# Fitting a nanobody to methylmalonyl-CoA epimerase

The surface this nanobody covers on methylmalonyl-CoA epimerase from Bacillales combines helices, strands and loops, with hydrophobic side chains lying among charged ones. Every structure and binding outcome here comes from a computer model, with nothing measured in the lab.

Target sequence: MNPFLKKVDHVGIAVHSIEERLPYYQDLLGFELTEMDCLVQQEVKVAFLSSGEIDIELLEPIRDGGAVARFLSRKGEGIHHFALQVDDLESCLQAVNEKNASACLGPPVPGARGRTVAFLDPKLFGGVLVELCQRKNERCAE

Starting nanobody: QVQLVETGGGLVQPGGSLRLSCTASGFTDDILYWTWYRQAPGKQRELVAVIIVALNVTNYTDSVRGRFTISRDNTKNMVYLQMNSLKPEDTAVYYCNVDRDGSWGQGTQVTVSS

Structure prediction before any mutation:
């Protein structure tokens, strides 16, 4: 077993409109909106929702030609990717690389919410995009 | 059968720029990601850049981060590598790939020398 994998960090869901979908998560399921951001390089607007242990990331395209816009046009609204929380991303990737040296699509990079992320080869997962996500757990930095 | 054609290489002075292009044909219906690799003489092929189609997420090896930019044209099944601030250590044959397919193109030579 990989001892560094903890839990699902978040599920990313492609939507046509965050404004349209947000009330169902908040009012019906009790999620709390914790952050909204515009990721200009990915051409996507994101909203993070939390119910404590469960995070949802809603992804809305900001332009017709972006990656999420293409996802919506080909597959409709739905689950776009999911992220697994890890305590130590570098060690996790080392363990993964020892088993399959081609599994990671590049070194760790900064992600949303101040996190460090890495992506696994979606071909290995039947086309599902899997993210490994290290939370800083960095209340020690305060 | 996947066929990959790399173009745009050449001889350039340190600090210069080049733009590489890659065309893929014969692929399956959905390309999941594009990669650029490079191989210097006597060395193993190394990952340079990746773009993941589903979110347009880009990633780079540390030695090129901030200098190289991977991008793609969704309408043409093409991927590009804009290389700026070139250094002699960037000298290599550059290859593209899709979904880590087993087929490789002939690559395009990039030579950076004063």
């Amino acid at each position: 077993m990989n001892p560094f994998l903890k839990k699902v960090d978040h599920v990313g869901i492609a939507v046509h409109s965050i404004e349209e979908r947000l009330p169902y998560y908040q009012d019906l399921l009790g999620f709390e909106l914790t952050e909204m951001d515009c990721l200009v390089q990915q051409e996507v607007k994101v909203a993070f929702l939390s119910s404590g242990e469960i995070d949802i990331e809603l992804l809305e395209p900001i332009r017709d030609g972006g990656a999420v816009a293409r996802f919506l046009s080909r597959k409709g609204e739905g689950i776009h990717h999911f992220a697994l929380q890890v305590d130590d991303l570098e060690s996790c990737l080392q363990a993964v690389n020892e088993k399959n040296a081609s599994a990671c699509l590049g070194p760790p990079v900064p992600g949303a919410r101040g996190r460090t992320v890495a992506f696994l080869d979606p071909k290995l997962f039947g086309g599902v995009l899997v993210e490994l996500c290290q939370r800083k757990n960095e209340r020690c930095a305060e | 059968q996947v066929q990959l054609v790399e173009t745009g290489g050449g001889l350039v002075q340190p600090g210069g720029s080049l733009r590489l292009s890659c065309t893929a044909s014969g692929f399956t219906d959905d390309i999941l990601y594009w990669t650029w690799y490079r191989q210097a003489p006597g060395k193993q092929r190394e990952l340079v850049a990746v773009i993941i189609v589903a979110l347009n997420v880009t990633n780079y090896t540390d030695s090129v981060r901030g200098r190289f930019t991977i991008s793609r044209d969704n309408t043409k099944n093409m991927v590009y590598l804009q290389m700026n601030s070139l250094k002699p250590e960037d000298t290599a044959v550059y290859y593209c790939n899709v979904d880590r397919d087993g087929s490789w193109g002939q690559g395009t030579q990039v030579t950076v020398s004063s």

Positions are numbered sequentially along each chain, not by an antibody scheme. Every substitution is in the binder, and each mutant is compared with the working design, the best one so far.

## 1. What happens with D to E at position 29, Y to M at 33 and V to L at 53?

Result: The combination is predicted to be deleterious. In CDR1, D29 has no stable contact, while Y33 packs against the target's L105, D121 and P122 and hydrogen-bonds to D121. V53, in CDR2, only grazes the target's A67. The mutant cannot be placed confidently, and no single substitution can be blamed.

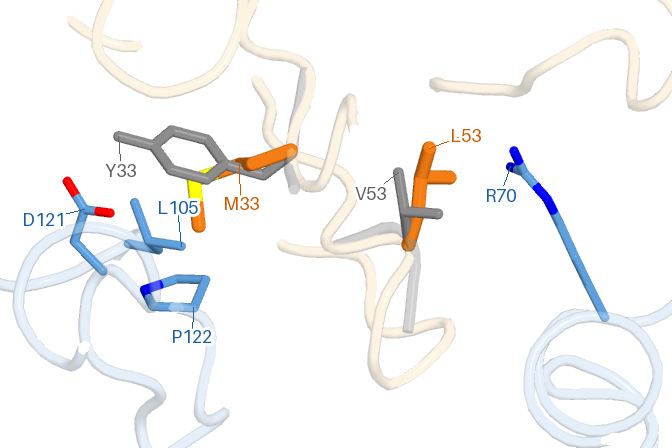
Y to M at 33 and V to L at 53, laid onto the earlier pose near R70, L105, D121 and P122, with old side chains gray, new ones orange and target residues blue. Only one of the repeated predictions is pictured each time, with dashes for its possible hydrogen bonds; some don't hold up in repeat predictions, and the text doesn't count them.

## 2. What about L to F at position 32, V to R at 50 and A to Q at 54?

Result: These are predicted to be beneficial, and the mutant becomes the working design. In CDR1, F32 keeps leucine's packing against the target's P122, K123 and G127. In CDR2, V50 hardly reaches the target's L105, whereas R50 packs against it and hydrogen-bonds to its backbone.

Q54 keeps alanine's backbone hydrogen bond to the target's H80, adds a side-chain bond to that residue's backbone, and packs on L129. Some contacts elsewhere are lost, but the longer side chains plausibly compensate.

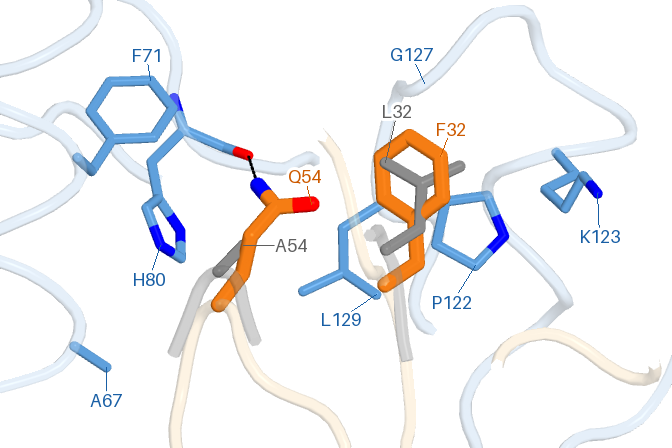
A to Q at 54 and L to F at 32, with the target's F71, H80, P122, K123, G127 and L129.

## 3. How does Y to W at position 33 fare?

Result: The prediction is strongly deleterious, with no reliable pose. Tryptophan is aromatic but bulkier and lacks a hydroxyl, so it probably cannot reproduce tyrosine's fit against the target's L105 and P122 or its bond to D121.

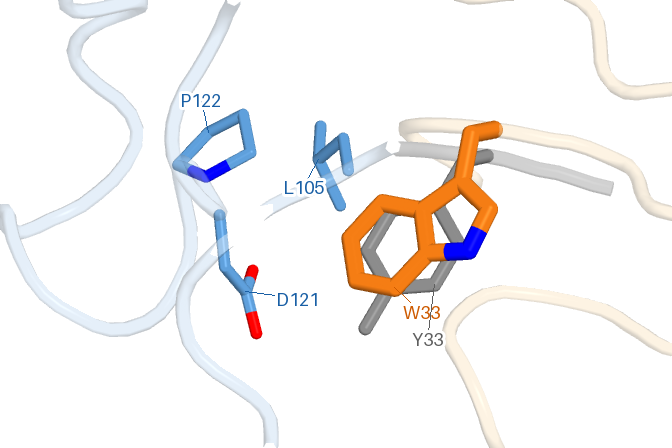
Y to W at 33, beside the target's L105, D121 and P122.

## 4. What follows from D to E at position 30, Y to M at 33 and D to S at 101?

Result: This set is predicted to be strongly deleterious. In the working design, CDR1's D30 forms a salt bridge with the target's R74, Y33 bonds to D121, and CDR3's D101 has no lasting contact. The mutant's pose is uncertain, so the effects cannot be separated.

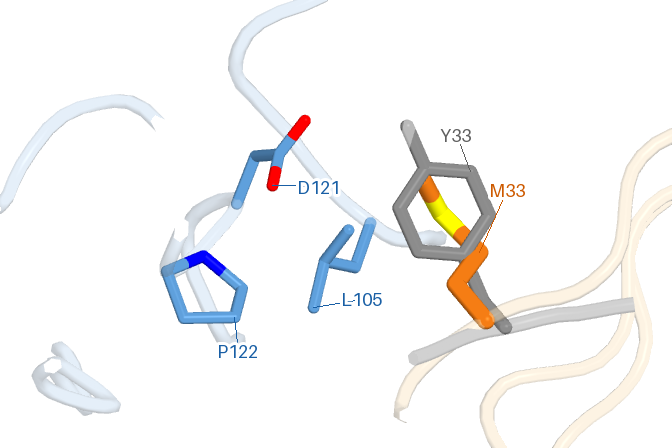
Y to M at 33, with the target's L105, D121 and P122.

## 5. What does Y to M at position 33 do alone?

Result: Alone, it is predicted to be strongly deleterious, again without a trustworthy pose. Methionine offers neither a ring nor a hydroxyl for the target's D121. Together with the tryptophan result, this suggests that the site needs tyrosine's particular shape and hydrogen bond.

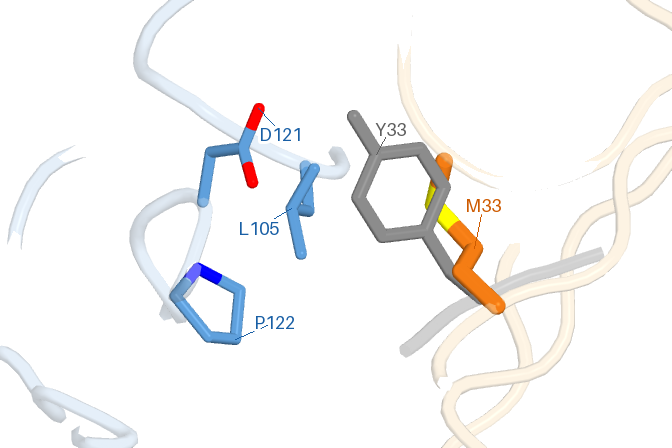
Y to M at 33, laid onto the earlier pose by the target's L105, D121 and P122.

## 6. What is the effect of V to N at position 53?

Result: A strongly deleterious effect is predicted, and the model finds no dependable pose. Valine's faint contact with the target's A67 does not explain this. Its branched, nonpolar side chain may help shape CDR2.

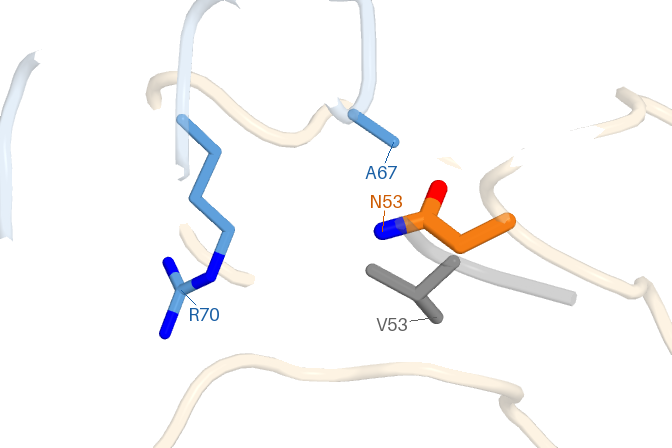
V to N at 53, near the target's A67 and R70.

## 7. And V to I at position 57?

Result: This substitution is predicted to be beneficial and joins the working design. In CDR2, valine packs on the target's F119. Isoleucine keeps that contact and also reaches Q42, so its extra carbon likely fills spare room.

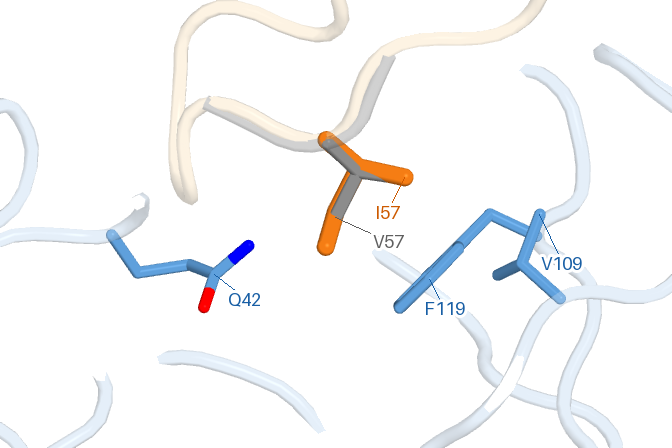
V to I at 57, among the target's Q42, V109 and F119.

## 8. How do D to Y at position 30, V to F at 53 and L to F at 55 fare?

Result: Together they are predicted to be strongly deleterious. Position 30 trades salt bridges with the target's R74 and K75 for packing against them and F71. F53, like valine, only brushes A67. In CDR2, F55 extends leucine's contacts with the target's H80 and F119 to H81 and L129, while the binder's I57 loses Q42. Lost charge pairing or crowding could outweigh the added packing.

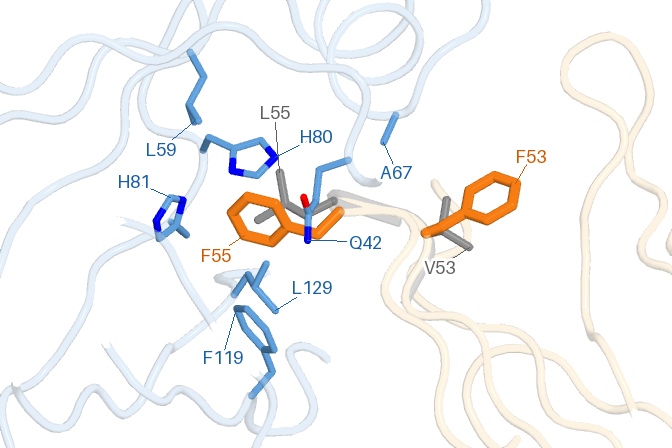
L to F at 55 and V to F at 53, with the target's Q42, A67, H80, H81, F119 and L129.

## 9. What about D to T at position 30, R to G at 50 and L to I at 55?

Result: The mutant's substitutions are predicted to be deleterious. T30 gives up the salt bridges, G50 loses the target's L105, and I55 keeps H80 but loses F119. The binder's Y33 also parts from D121. New contacts elsewhere, including a salt bridge from the binder's D99 to K123, apparently do not compensate.

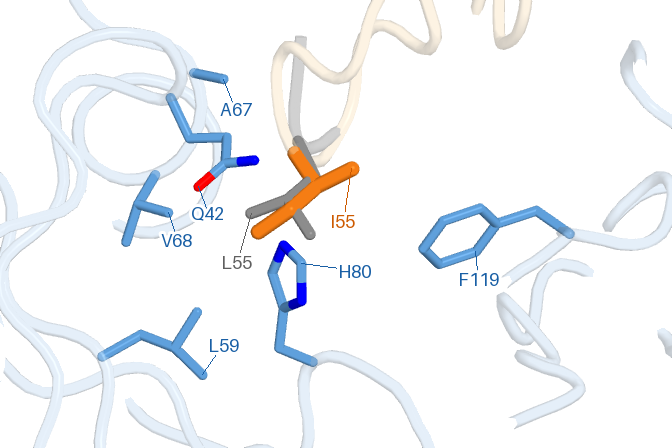
L to I at 55, near the target's Q42, A67, H80 and F119.

## 10. What does L to V at position 55 do?

Result: Valine is predicted to be beneficial and is carried forward. It gives up the target's H80 but keeps F119, and the binder's I57 gains V109, although N59 loses G106. A compact side chain may let CDR2 settle more closely.

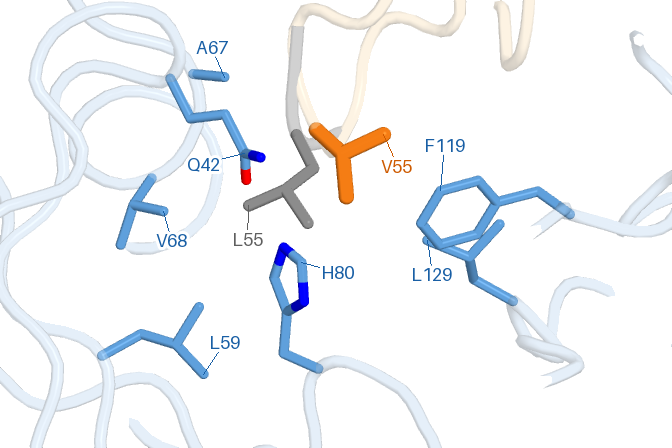
L to V at 55, with target residues including H80, F119 and L129.

## 11. What happens with F to L at position 32?

Result: Restoring leucine is predicted to be deleterious. It still packs on the target's P122 and K123 but misses G127, and the binder's D30 loses its salt bridge to K75. A broad ring seems to seat CDR1 better.

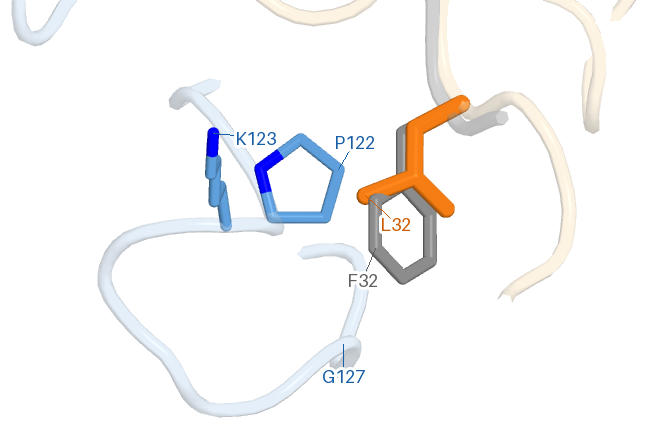
F to L at 32, against the target's P122, K123 and G127.

## 12. What follows from F to Y at position 32, N to H at 59 and D to N at 99?

Result: The trio is predicted to be beneficial, giving a new working design. Y32 preserves the ring's contacts. In CDR2, H59 loses asparagine's hydrogen bond to the target's L105 backbone but packs on G106 as well as P107. In CDR3, N99 only skims the target's K123, where aspartate packed. These contacts do not reveal which substitution helps.

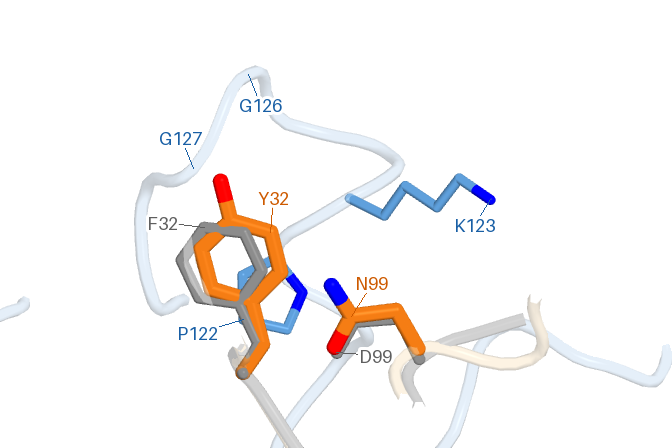
F to Y at 32 and D to N at 99, by the target's P122, K123, G126 and G127.

## 13. How does N to Y at position 99 fare?

Result: Here the prediction is deleterious. Tyrosine touches the target's K123 as lightly as asparagine does, while the binder's R100 loses its salt bridge to D121. The ring may displace CDR3 without adding useful packing.

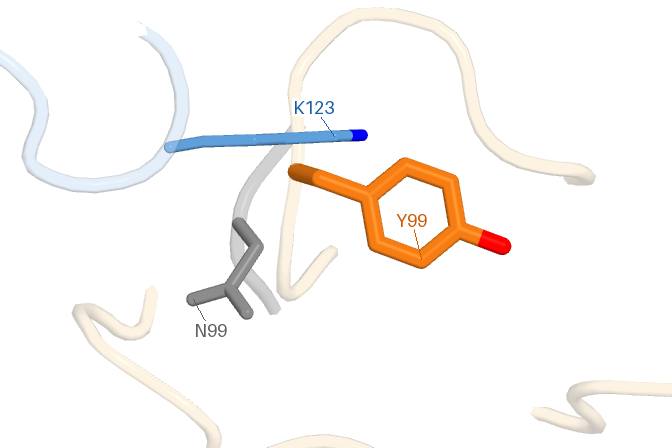
N to Y at 99, beside the target's K123.

## 14. What about V to T at position 55, N to K at 56 and R to S at 100?

Result: This combination is predicted to be strongly deleterious. T55 still packs on the target's F119. K56 exchanges a hydrogen bond to the target's Q41 backbone for packing on Q42 and a salt bridge with E43. S100 loses arginine's packing and hydrogen bond at S102, plus the D121 salt bridge. That loss is a plausible cause, though it is not isolated.

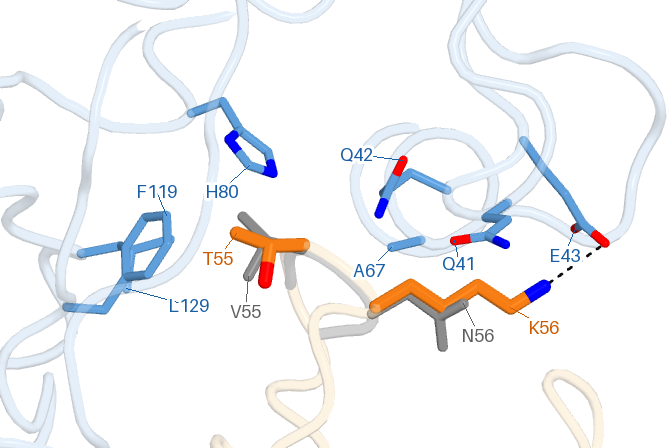
V to T at 55 and N to K at 56, near the target's Q41, Q42, E43 and F119.

## 15. What is the effect of R to A at position 50?

Result: Alanine is predicted to be strongly deleterious. Arginine's packing and hydrogen bond at the target's L105 disappear. The binder's Y32 also stops packing on K123 and G127, and Y33 on D121, suggesting that R50 steadies CDR1 too.

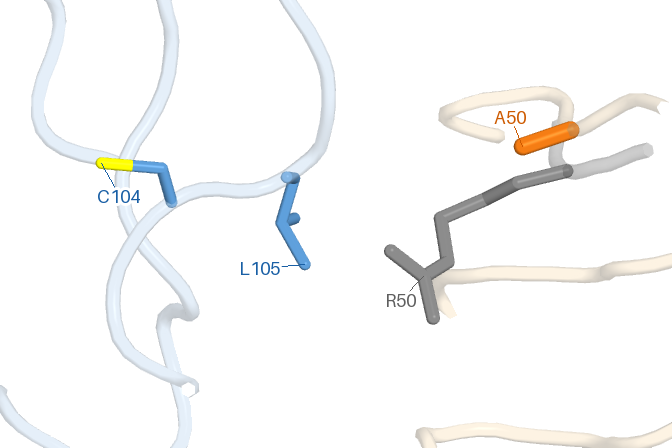
R to A at 50, next to the target's C104 and L105.

## What this target wants from a binder

The best design overall is mutant 12, predicted to bind far better than the start, with a confidently modelled interface. It carries Y32, R50, Q54, V55, I57, H59 and N99.

Final nanobody: QVQLVETGGGLVQPGGSLRLSCTASGFTDDIYYWTWYRQAPGKQRELVARIIVQVNITHYTDSVRGRFTISRDNTKNMVYLQMNSLKPEDTAVYYCNVNRDGSWGQGTQVTVSS

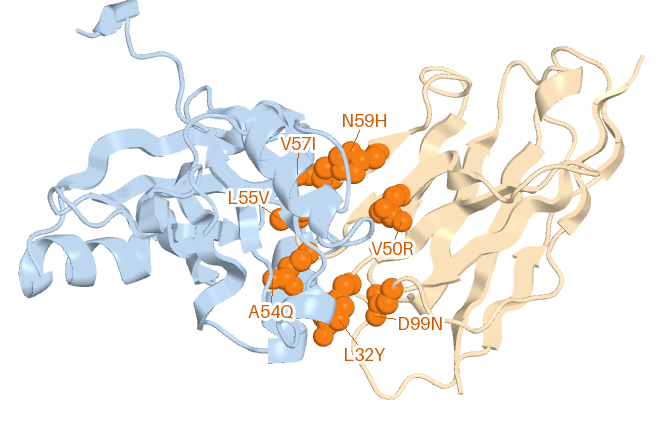
The final complex, with the target pale blue, the binder pale orange and side chains that differ from the start as orange spheres.

The predictions favor tyrosine at binder position 33, bonded to the target's D121, and an aromatic ring at 32 against P122, K123 and G127. They favor arginine at 50 to reach the L105 backbone, and valine at 55 with isoleucine at 57 over F119.

Support is less direct for the binder's D30 beside R74 and K75, Q54 at H80, H59 on G106 and P107, and R100 at S102 and D121, since these are only changed in combinations.

The predictions argue against methionine or tryptophan at 33, a tiny side chain at 50, asparagine at 53 and tyrosine at 99. They also caution against adding bulk or a salt bridge at the expense of existing contacts.